# Fitting a nanobody to an archaeal DUF3795 protein

A tryptophan sits in a surface loop of our target, a DUF3795 domain-containing protein from Archaea. The site around it combines loops and helices, with further tryptophans scattered among polar side chains.

The target sequence is: MKAPSVRMAACGLDCQTCSLRTFPFDSEAAEEALSWYRKQGWLEEGEGVEEAVVKGLYCKGCHGPRNEHWSPDCWILACCVDARNLDTCTECREFPCKRLLDWSEGNEAYSQALRNLHSISKDFAGREY

The binder is a nanobody (VHH) that starts as: QVQLVESGGGSVQAGGSLRLSCAASGYTSNIIVMAWFRQAPGKGDERVAVIKLSIGITNYADSVKGRFTISQDNAKNTVYLQMNSLKPEDTALYYCASQEFGTPFLGYRNWGQGTQVTVSS

This is the structural model for those sequences.
Amino acid sequence: MKAPSVRMAACGLDCQTCSLRTFPFDSEAAEEALSWYRKQGWLEEGEGVEEAVVKGLYCKGCHGPRNEHWSPDCWILACCVDARNLDTCTECREFPCKRLLDWSEGNEAYSQALRNLHSISKDFAGREY
Amino acid sequence: QVQLVESGGGSVQAGGSLRLSCAASGYTSNIIVMAWFRQAPGKGDERVAVIKLSIGITNYADSVKGRFTISQDNAKNTVYLQMNSLKPEDTALYYCASQEFGTPFLGYRNWGQGTQVTVSS
Repeated sequence: MKAPSVRMAACGLDCQTCSLRTFPFDSEAAEEALSWYRKQGWLEEGEGVEEAVVKGLYCKGCHGPRNEHWSPDCWILACCVDARNLDTCTECREFPCKRLLDWSEGNEAYSQALRNLHSISKDFAGREY
Repeated sequence: QVQLVESGGGSVQAGGSLRLSCAASGYTSNIIVMAWFRQAPGKGDERVAVIKLSIGITNYADSVKGRFTISQDNAKNTVYLQMNSLKPEDTALYYCASQEFGTPFLGYRNWGQGTQVTVSS
């Protein structure tokens, strides 16, 4: 069974290819995710995909159930999704806000997430023309 | 940016207890995994405890299992290491580290300066 299609994360991270979300449906993703869970000591050698999911080591993205999100306390979820009912931060009047810009400087993955959001913003504006 | 600051180290007699704290500041919602490491004189780093913050799943090094407990206080952005039944072999610099949300397979990206624990016979 293929992974369900998902919207981009509220912050712009690429959830389509994230092994924490796709590992139940893709053997290469499972290899990566389960190996990492075992390295953390959260999964025994005889345990697989089903055991990882039961333990809560699984993510369904920003628009799935909150208790199935990898970081349910994420401030971007709280602001963008919960308080403002937006799909991504690009829909916010303040985009890109100071807090998001500061967050994006934290590492390269976050910087790329912001660039993904800017790309979506340009596509939306382009469709209006 | 995330900063980690440890406290609670000190000197105790064998069999005693200490509680270490690791206070996180900055963009702490970036943190998904916290761990305690130690470095004894002349030895390499050892991860003694790890916790996934959202669900509280933990793991411990065999050398400390049953004696050390990692825990979290989400309201204070703080992770603790309760160390009981301390042995001279537990003497080390203890420091915390964190992994960030986004690419969970990267190693620990933020490291504290450490707090010294000394256990005498």

Numbering runs sequentially along each chain, with no antibody scheme, which makes that loop tryptophan Trp70. Each variant makes one replacement in the current lead, the best design so far. All structures and outcomes come from comparing computer-predicted interfaces, and none is measured.

## CDR3 and the target's helices

What happens with R109S, which replaces a CDR3 arginine that only grazes the target's Asn107?

Result: Predicted binding is essentially unchanged, and the starting design stays. Serine makes no lasting contact, while the binder's Arg47 gains packing against target Gln40. The arginine at 109 probably contributes little.

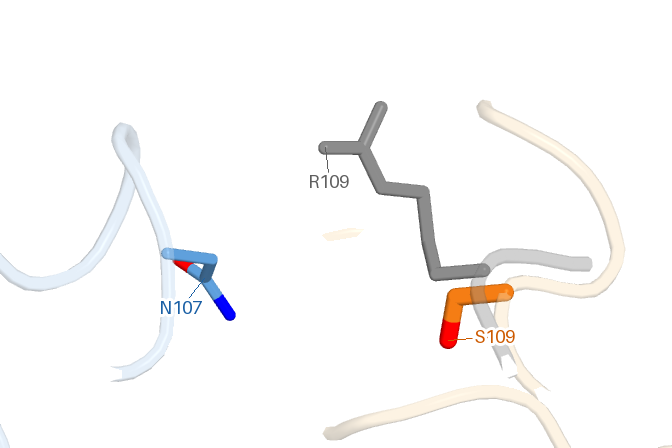
R109S beside target Asn107, with the old side chain gray, the new one orange and target residues blue. Here and below, any dashes link polar atoms that lie close in one sampled model; the text goes by what most predictions agree on, which may be fewer bonds.

The binder's Phe105 lies against target Ser19, Leu20, Glu32, Ala33 and Trp36. How does F105L fare?

Result: Predicted binding is weaker. The model cannot place this variant reliably, so its contacts are unknown. Leucine's short, forked shape may fit this broad helical patch poorly.

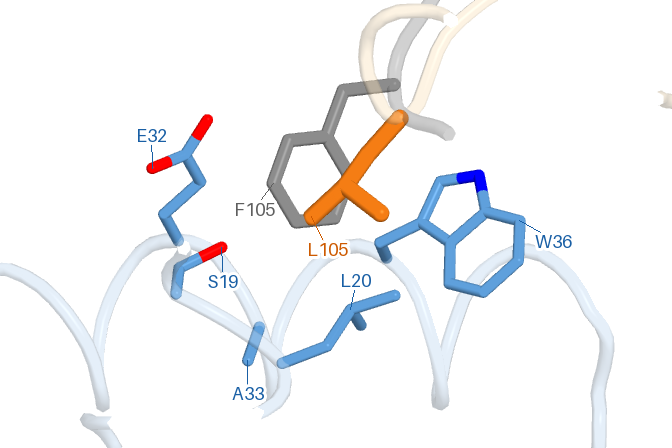
F105L with target Ser19, Leu20, Glu32, Ala33 and Trp36.

## CDR2 and CDR1 near target Pro72 and Asp102

In CDR2, Ser54 rests on the target's Pro72. What does S54R do?

Result: Computed binding goes down, and no dependable pose emerges. A long, charged side chain may be hard to accommodate so close to the target's loop.

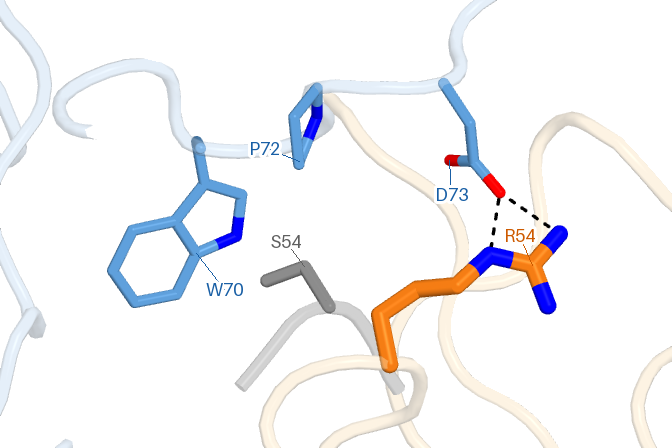
S54R with target Trp70, Pro72 and Asp73.

What about Y27I, at a CDR1 tyrosine that leans on target Asp102?

Result: The variant is predicted to bind about as well, and is not kept. Isoleucine brushes target Trp75 and Trp103, and binder Arg47 again settles against Gln40. The tyrosine ring appears dispensable.

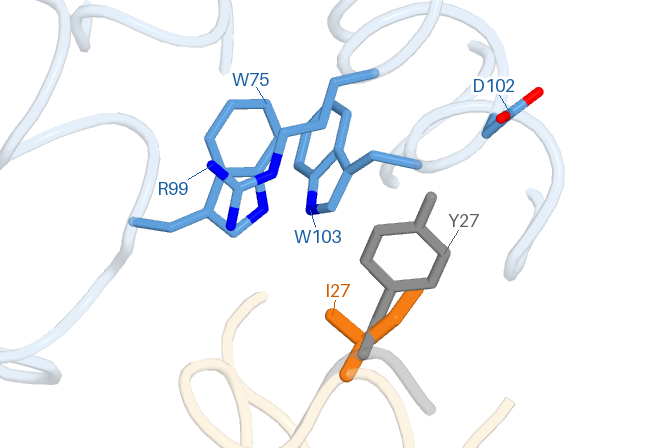
Y27I with target Trp75, Arg99, Asp102 and Trp103.

## CDR3 between target Asn107 and Trp36

The binder's Glu100 hydrogen-bonds to target Asn107. What follows from E100T?

Result: By the model, this variant is less likely to bind. Its placement is uncertain, but threonine is shorter and uncharged, and plausibly cannot reach the same partner.

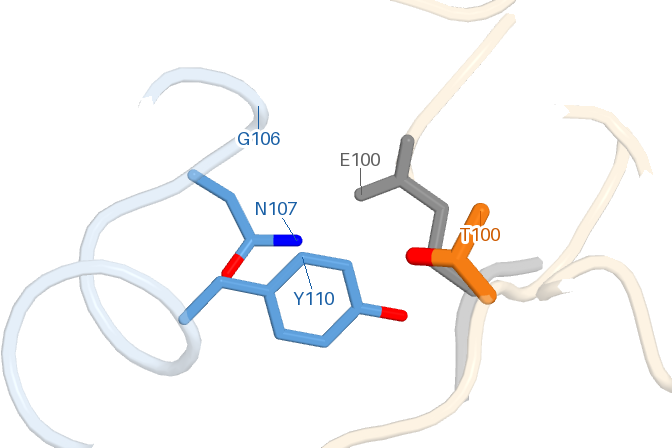
E100T with target Gly106, Asn107 and Tyr110.

Next door, the binder's Gln99 makes only glancing contact with target Trp36 and Gln40. Does Q99R make a difference?

Result: Predicted binding is reduced, with no trustworthy structure to inspect. Even a lightly engaged position may lack room for arginine's length or charge.

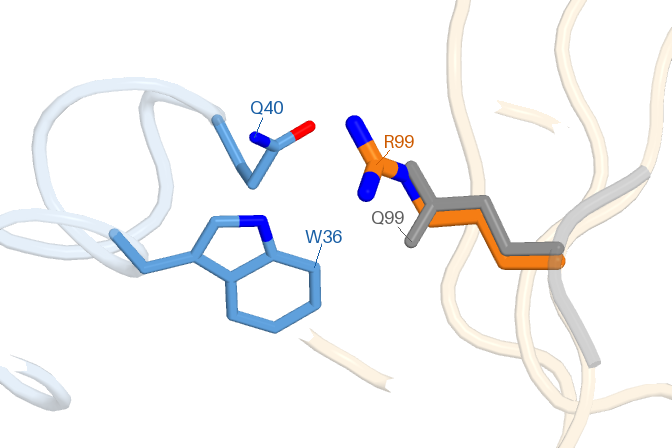
Q99R with target Trp36 and Gln40.

The binder's Pro104 touches target Leu20 and Trp36, and its backbone hydrogen-bonds to that tryptophan. What does P104I change?

Result: Predicted binding is stronger, and this variant becomes the current lead. Isoleucine keeps those contacts and also reaches target Trp70. Elsewhere, binder Val50 meets target Trp42, and binder Phe101 meets Leu20. The larger hydrophobic side chain likely fills the space between Trp36 and Trp70 more fully.

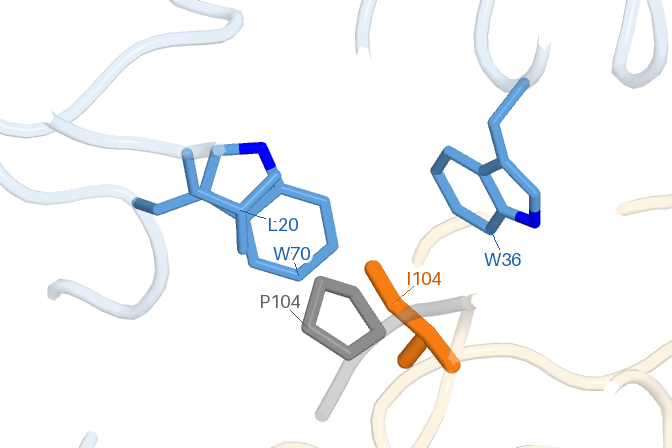
P104I with target Leu20, Trp36 and Trp70.

## CDR2 around target Trp42

With binder Val50 now against target Trp42, how does V50Y turn out?

Result: Computed binding falls sharply. The model finds no convincing arrangement, perhaps because a tyrosine ring overcrowds a space that suits valine.

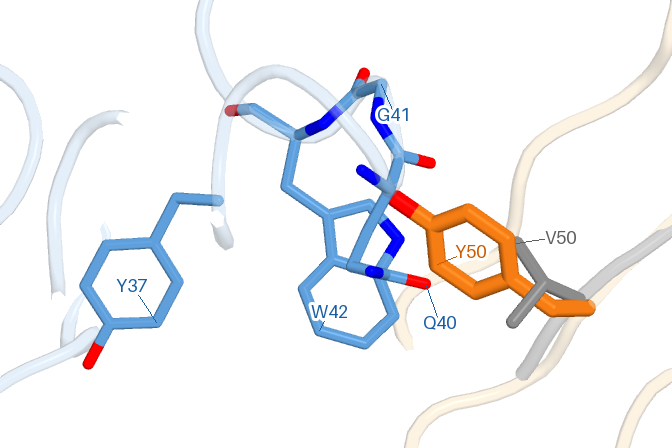
V50Y laid onto the earlier design's pose, with target Tyr37, Gln40, Gly41 and Trp42.

The binder's Ile57 also contacts Trp42. What comes of I57L, which simply moves a branch along the side chain?

Result: This variant is predicted to bind better, so the current lead now carries P104I/I57L. Leucine stays on Trp42 while other contacts rearrange. The backbone of binder Ser29 gains a hydrogen bond to target Ser71, and binder Lys52 and Ile55 gain packing against target Leu57 and Gly56, respectively. Lys52 loses its bond to the Trp70 backbone, and binder Phe101 leaves Leu20. The local contact does not explain the gain, which may reflect a subtle reseating of the loops.

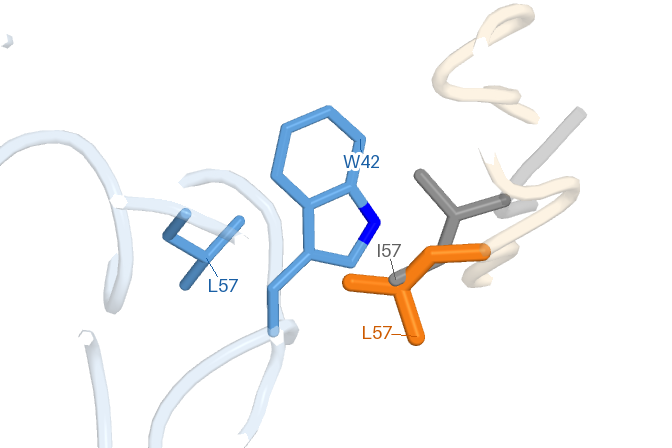
I57L with the target's Trp42 and its own Leu57.

## CDR3 beside target Leu13 and Ala109

The binder's Gly102 just skims target Leu13 and Ala109. What happens when G102I gives it a side chain?

Result: Predicted binding is much weaker. Isoleucine does pack against target Leu13, Ala109 and Tyr110, and some contacts appear elsewhere. However, the Ser29 bond to target Ser71 disappears, binder Ile55 leaves Gly56, and binder Phe101 leaves Cys59. The added bulk may push the binder out of position.

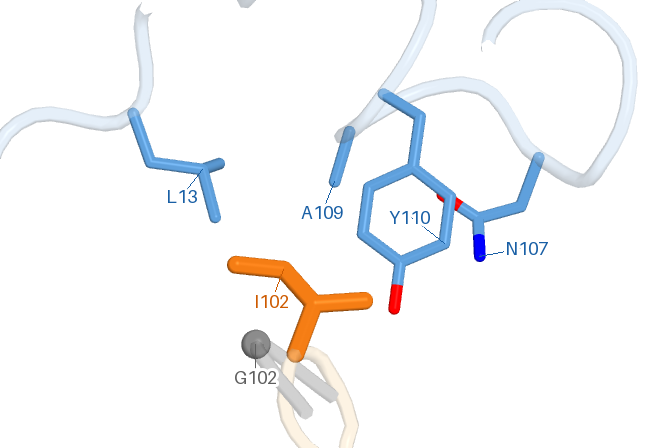
G102I with target Leu13, Asn107, Ala109 and Tyr110.

And G102M, which puts a flexible, unbranched chain in place of the same glycine?

Result: Here too, computed binding drops steeply. Methionine touches the same target residues as isoleucine, while the binder loses contacts with Gly56, Cys59 and His69. Together, these variants suggest that the position needs glycine's small size or backbone freedom.

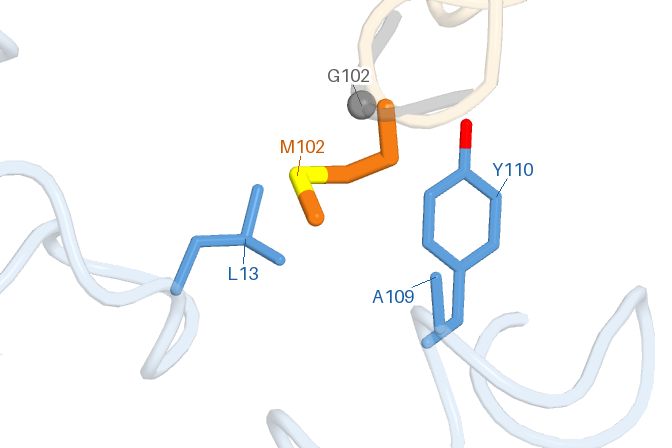
G102M with target Leu13, Ala109 and Tyr110.

## CDR1 along the target's Trp70 loop

The binder's Ser29 sits against target Cys74 and bonds through its backbone to Ser71. What is the effect of S29M?

Result: The model rates this variant far less likely to bind. Methionine lies against target Trp103 instead, and the Ser71 bond is gone. Among other rearrangements, binder Ile32 also loses Ser71. A small residue probably lets CDR1 approach this loop closely.

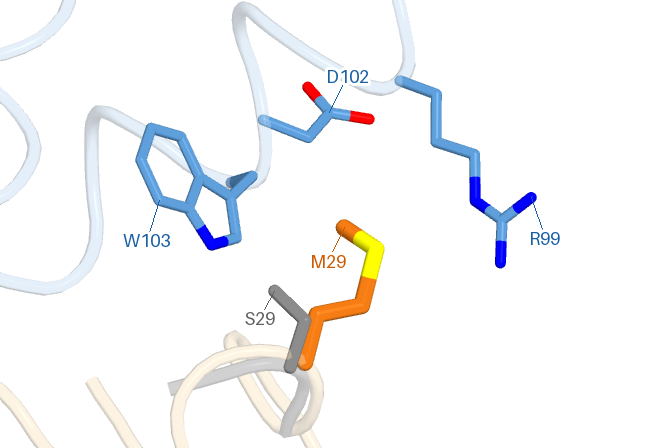
S29M with target Arg99, Asp102 and Trp103, the old binder laid onto the new pose.

Nearby, binder Ile32 presses on target Trp70 and Ser71. How does I32Y compare?

Result: Predicted binding is greatly reduced. Tyrosine keeps Trp70 but not Ser71. Despite gains elsewhere, hydrogen bonds from binder Ser29 to Ser71 and from binder Asn59 to the Gln40 backbone are lost. The ring may be too bulky to sit snugly here.

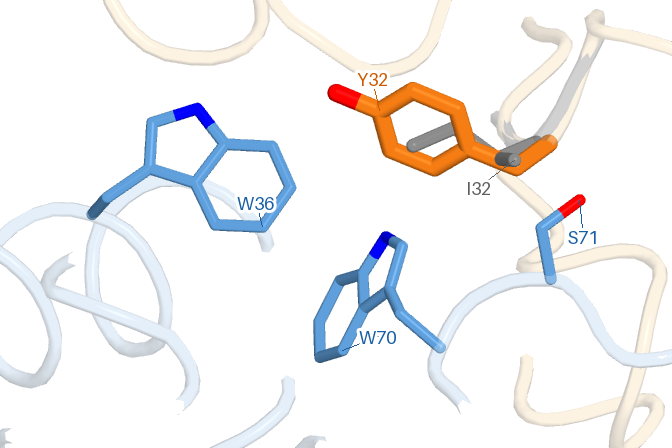
I32Y with target Trp36, Trp70 and Ser71.

## Hydrophobic contacts in CDR2 and CDR3

Back in CDR2, the binder's Leu57 rests on target Trp42. What does L57W bring?

Result: Computed binding stays about level, and leucine is retained. Tryptophan contacts target Tyr37, Trp42 and Leu57, but the whole binder shifts. CDR1 gains contacts with target Glu105 and Gly106 while losing hydrogen bonds to Ser71 and Trp103, so gains and losses may cancel.

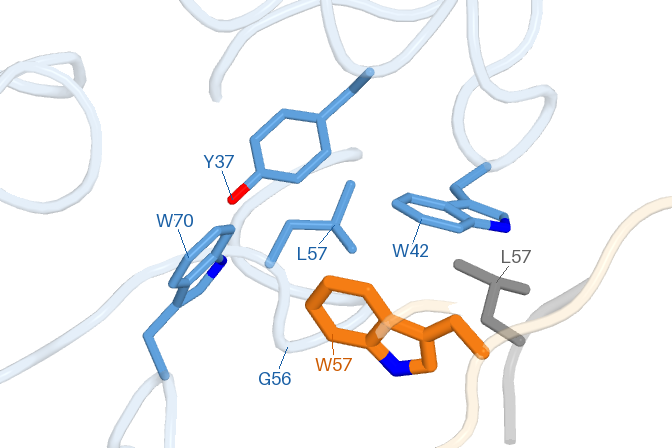
L57W with target Tyr37, Trp42, Gly56, Leu57 and Trp70.

In CDR3, Phe101 touches target Leu13, Cys59, His69 and Trp70, and its backbone bonds to Tyr110. Where does F101I leave the design?

Result: Predicted binding is improved, making P104I/I57L/F101I the current lead. Isoleucine retains only Leu13 and the backbone bond, but binder Glu100 gains a hydrogen bond to target Tyr110. The smaller side chain may let its neighbour take up a better position.

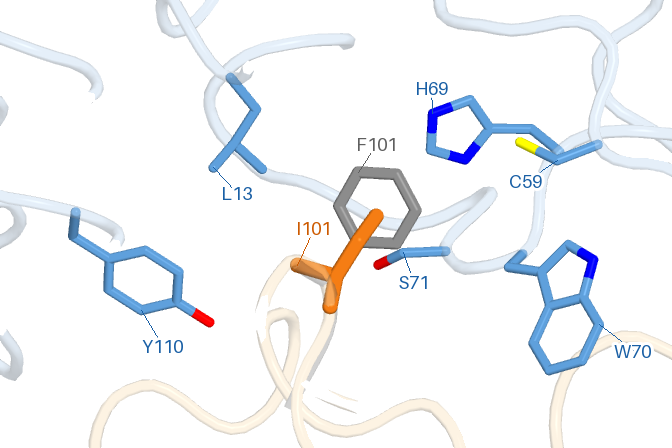
F101I with target Leu13, Cys59, His69, Trp70, Ser71 and Tyr110.

The binder's Phe105 still spans target Ser19, Leu20, Glu32, Ala33 and Trp36. What about F105M?

Result: There is no clear change in predicted binding, so phenylalanine stays. Methionine holds only Glu32 and Trp36, and binder Leu57 parts from target Leu57. An aromatic ring therefore seems optional. Methionine may adapt where leucine cannot, although F105L is tested in a different background.

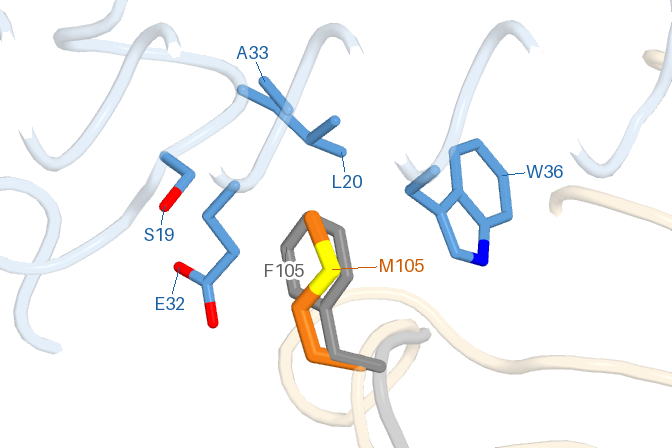
F105M with target Ser19, Leu20, Glu32, Ala33 and Trp36.

## CDR2 between target Trp42 and Trp70

The binder's Lys52 lies along target Trp42, Leu57 and Trp70 and hydrogen-bonds to the Gly56 backbone. How does the model respond to K52L?

Result: The variant is predicted to bind worse, and lysine stays. Leucine keeps both tryptophans but loses target Leu57 and the hydrogen bond. Binder Arg47 also loses its bond to the target's Lys39 backbone. Lysine probably suits this spot because it combines a greasy stem with a polar tip.

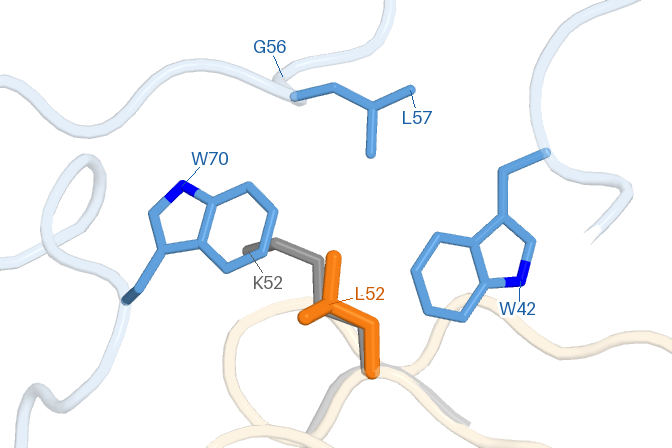
K52L with target Trp42, Gly56, Leu57 and Trp70.

## The whole interface

The best design overall is I57L/F101I/P104I. It is predicted to bind far better than the starting nanobody, and its interface is modelled with confidence.

Its sequence is: QVQLVESGGGSVQAGGSLRLSCAASGYTSNIIVMAWFRQAPGKGDERVAVIKLSIGLTNYADSVKGRFTISQDNAKNTVYLQMNSLKPEDTALYYCASQEIGTIFLGYRNWGQGTQVTVSS

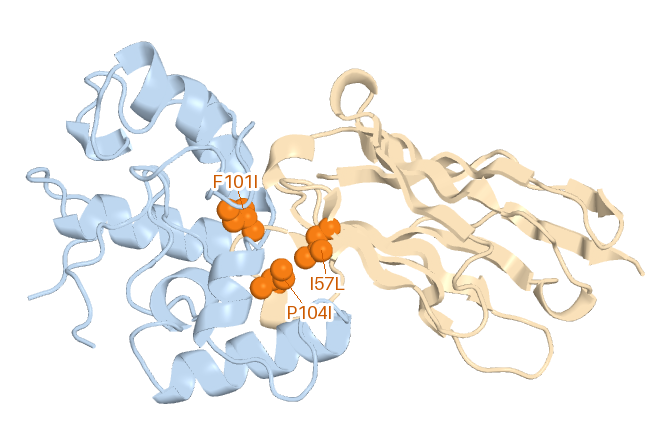
The final complex, with the target pale blue, the binder pale orange and the side chains of I57L/F101I/P104I as orange spheres.

The predictions favor medium-sized aliphatic side chains on this target's hydrophobic surface. Binder Ile104 meets Leu20, Trp36 and Trp70, Ile101 meets Leu13, and Ile32 meets Trp70 and Ser71. The binder's Val50 and Leu57 both rest on Trp42. At binder position 105, phenylalanine or methionine serves the helical patch around Trp36.

They also favor keeping the polar links around that core. Binder Glu100 bonds to target Asn107 and Tyr110, and binder Lys52 to the Gly56 backbone. The binder's Asn30, Arg47 and Asn59 add hydrogen bonds, though no variant tests them.

By the model, the main thing to avoid is extra bulk at binder Ser29, Ile32, Val50 and Gly102, followed by arginine at 54 or 99, threonine at 100 and leucine at 52 or 105. A side chain that touches more of the target need not raise predicted binding, and the favored ones appear to fit while leaving the neighbouring loops well seated.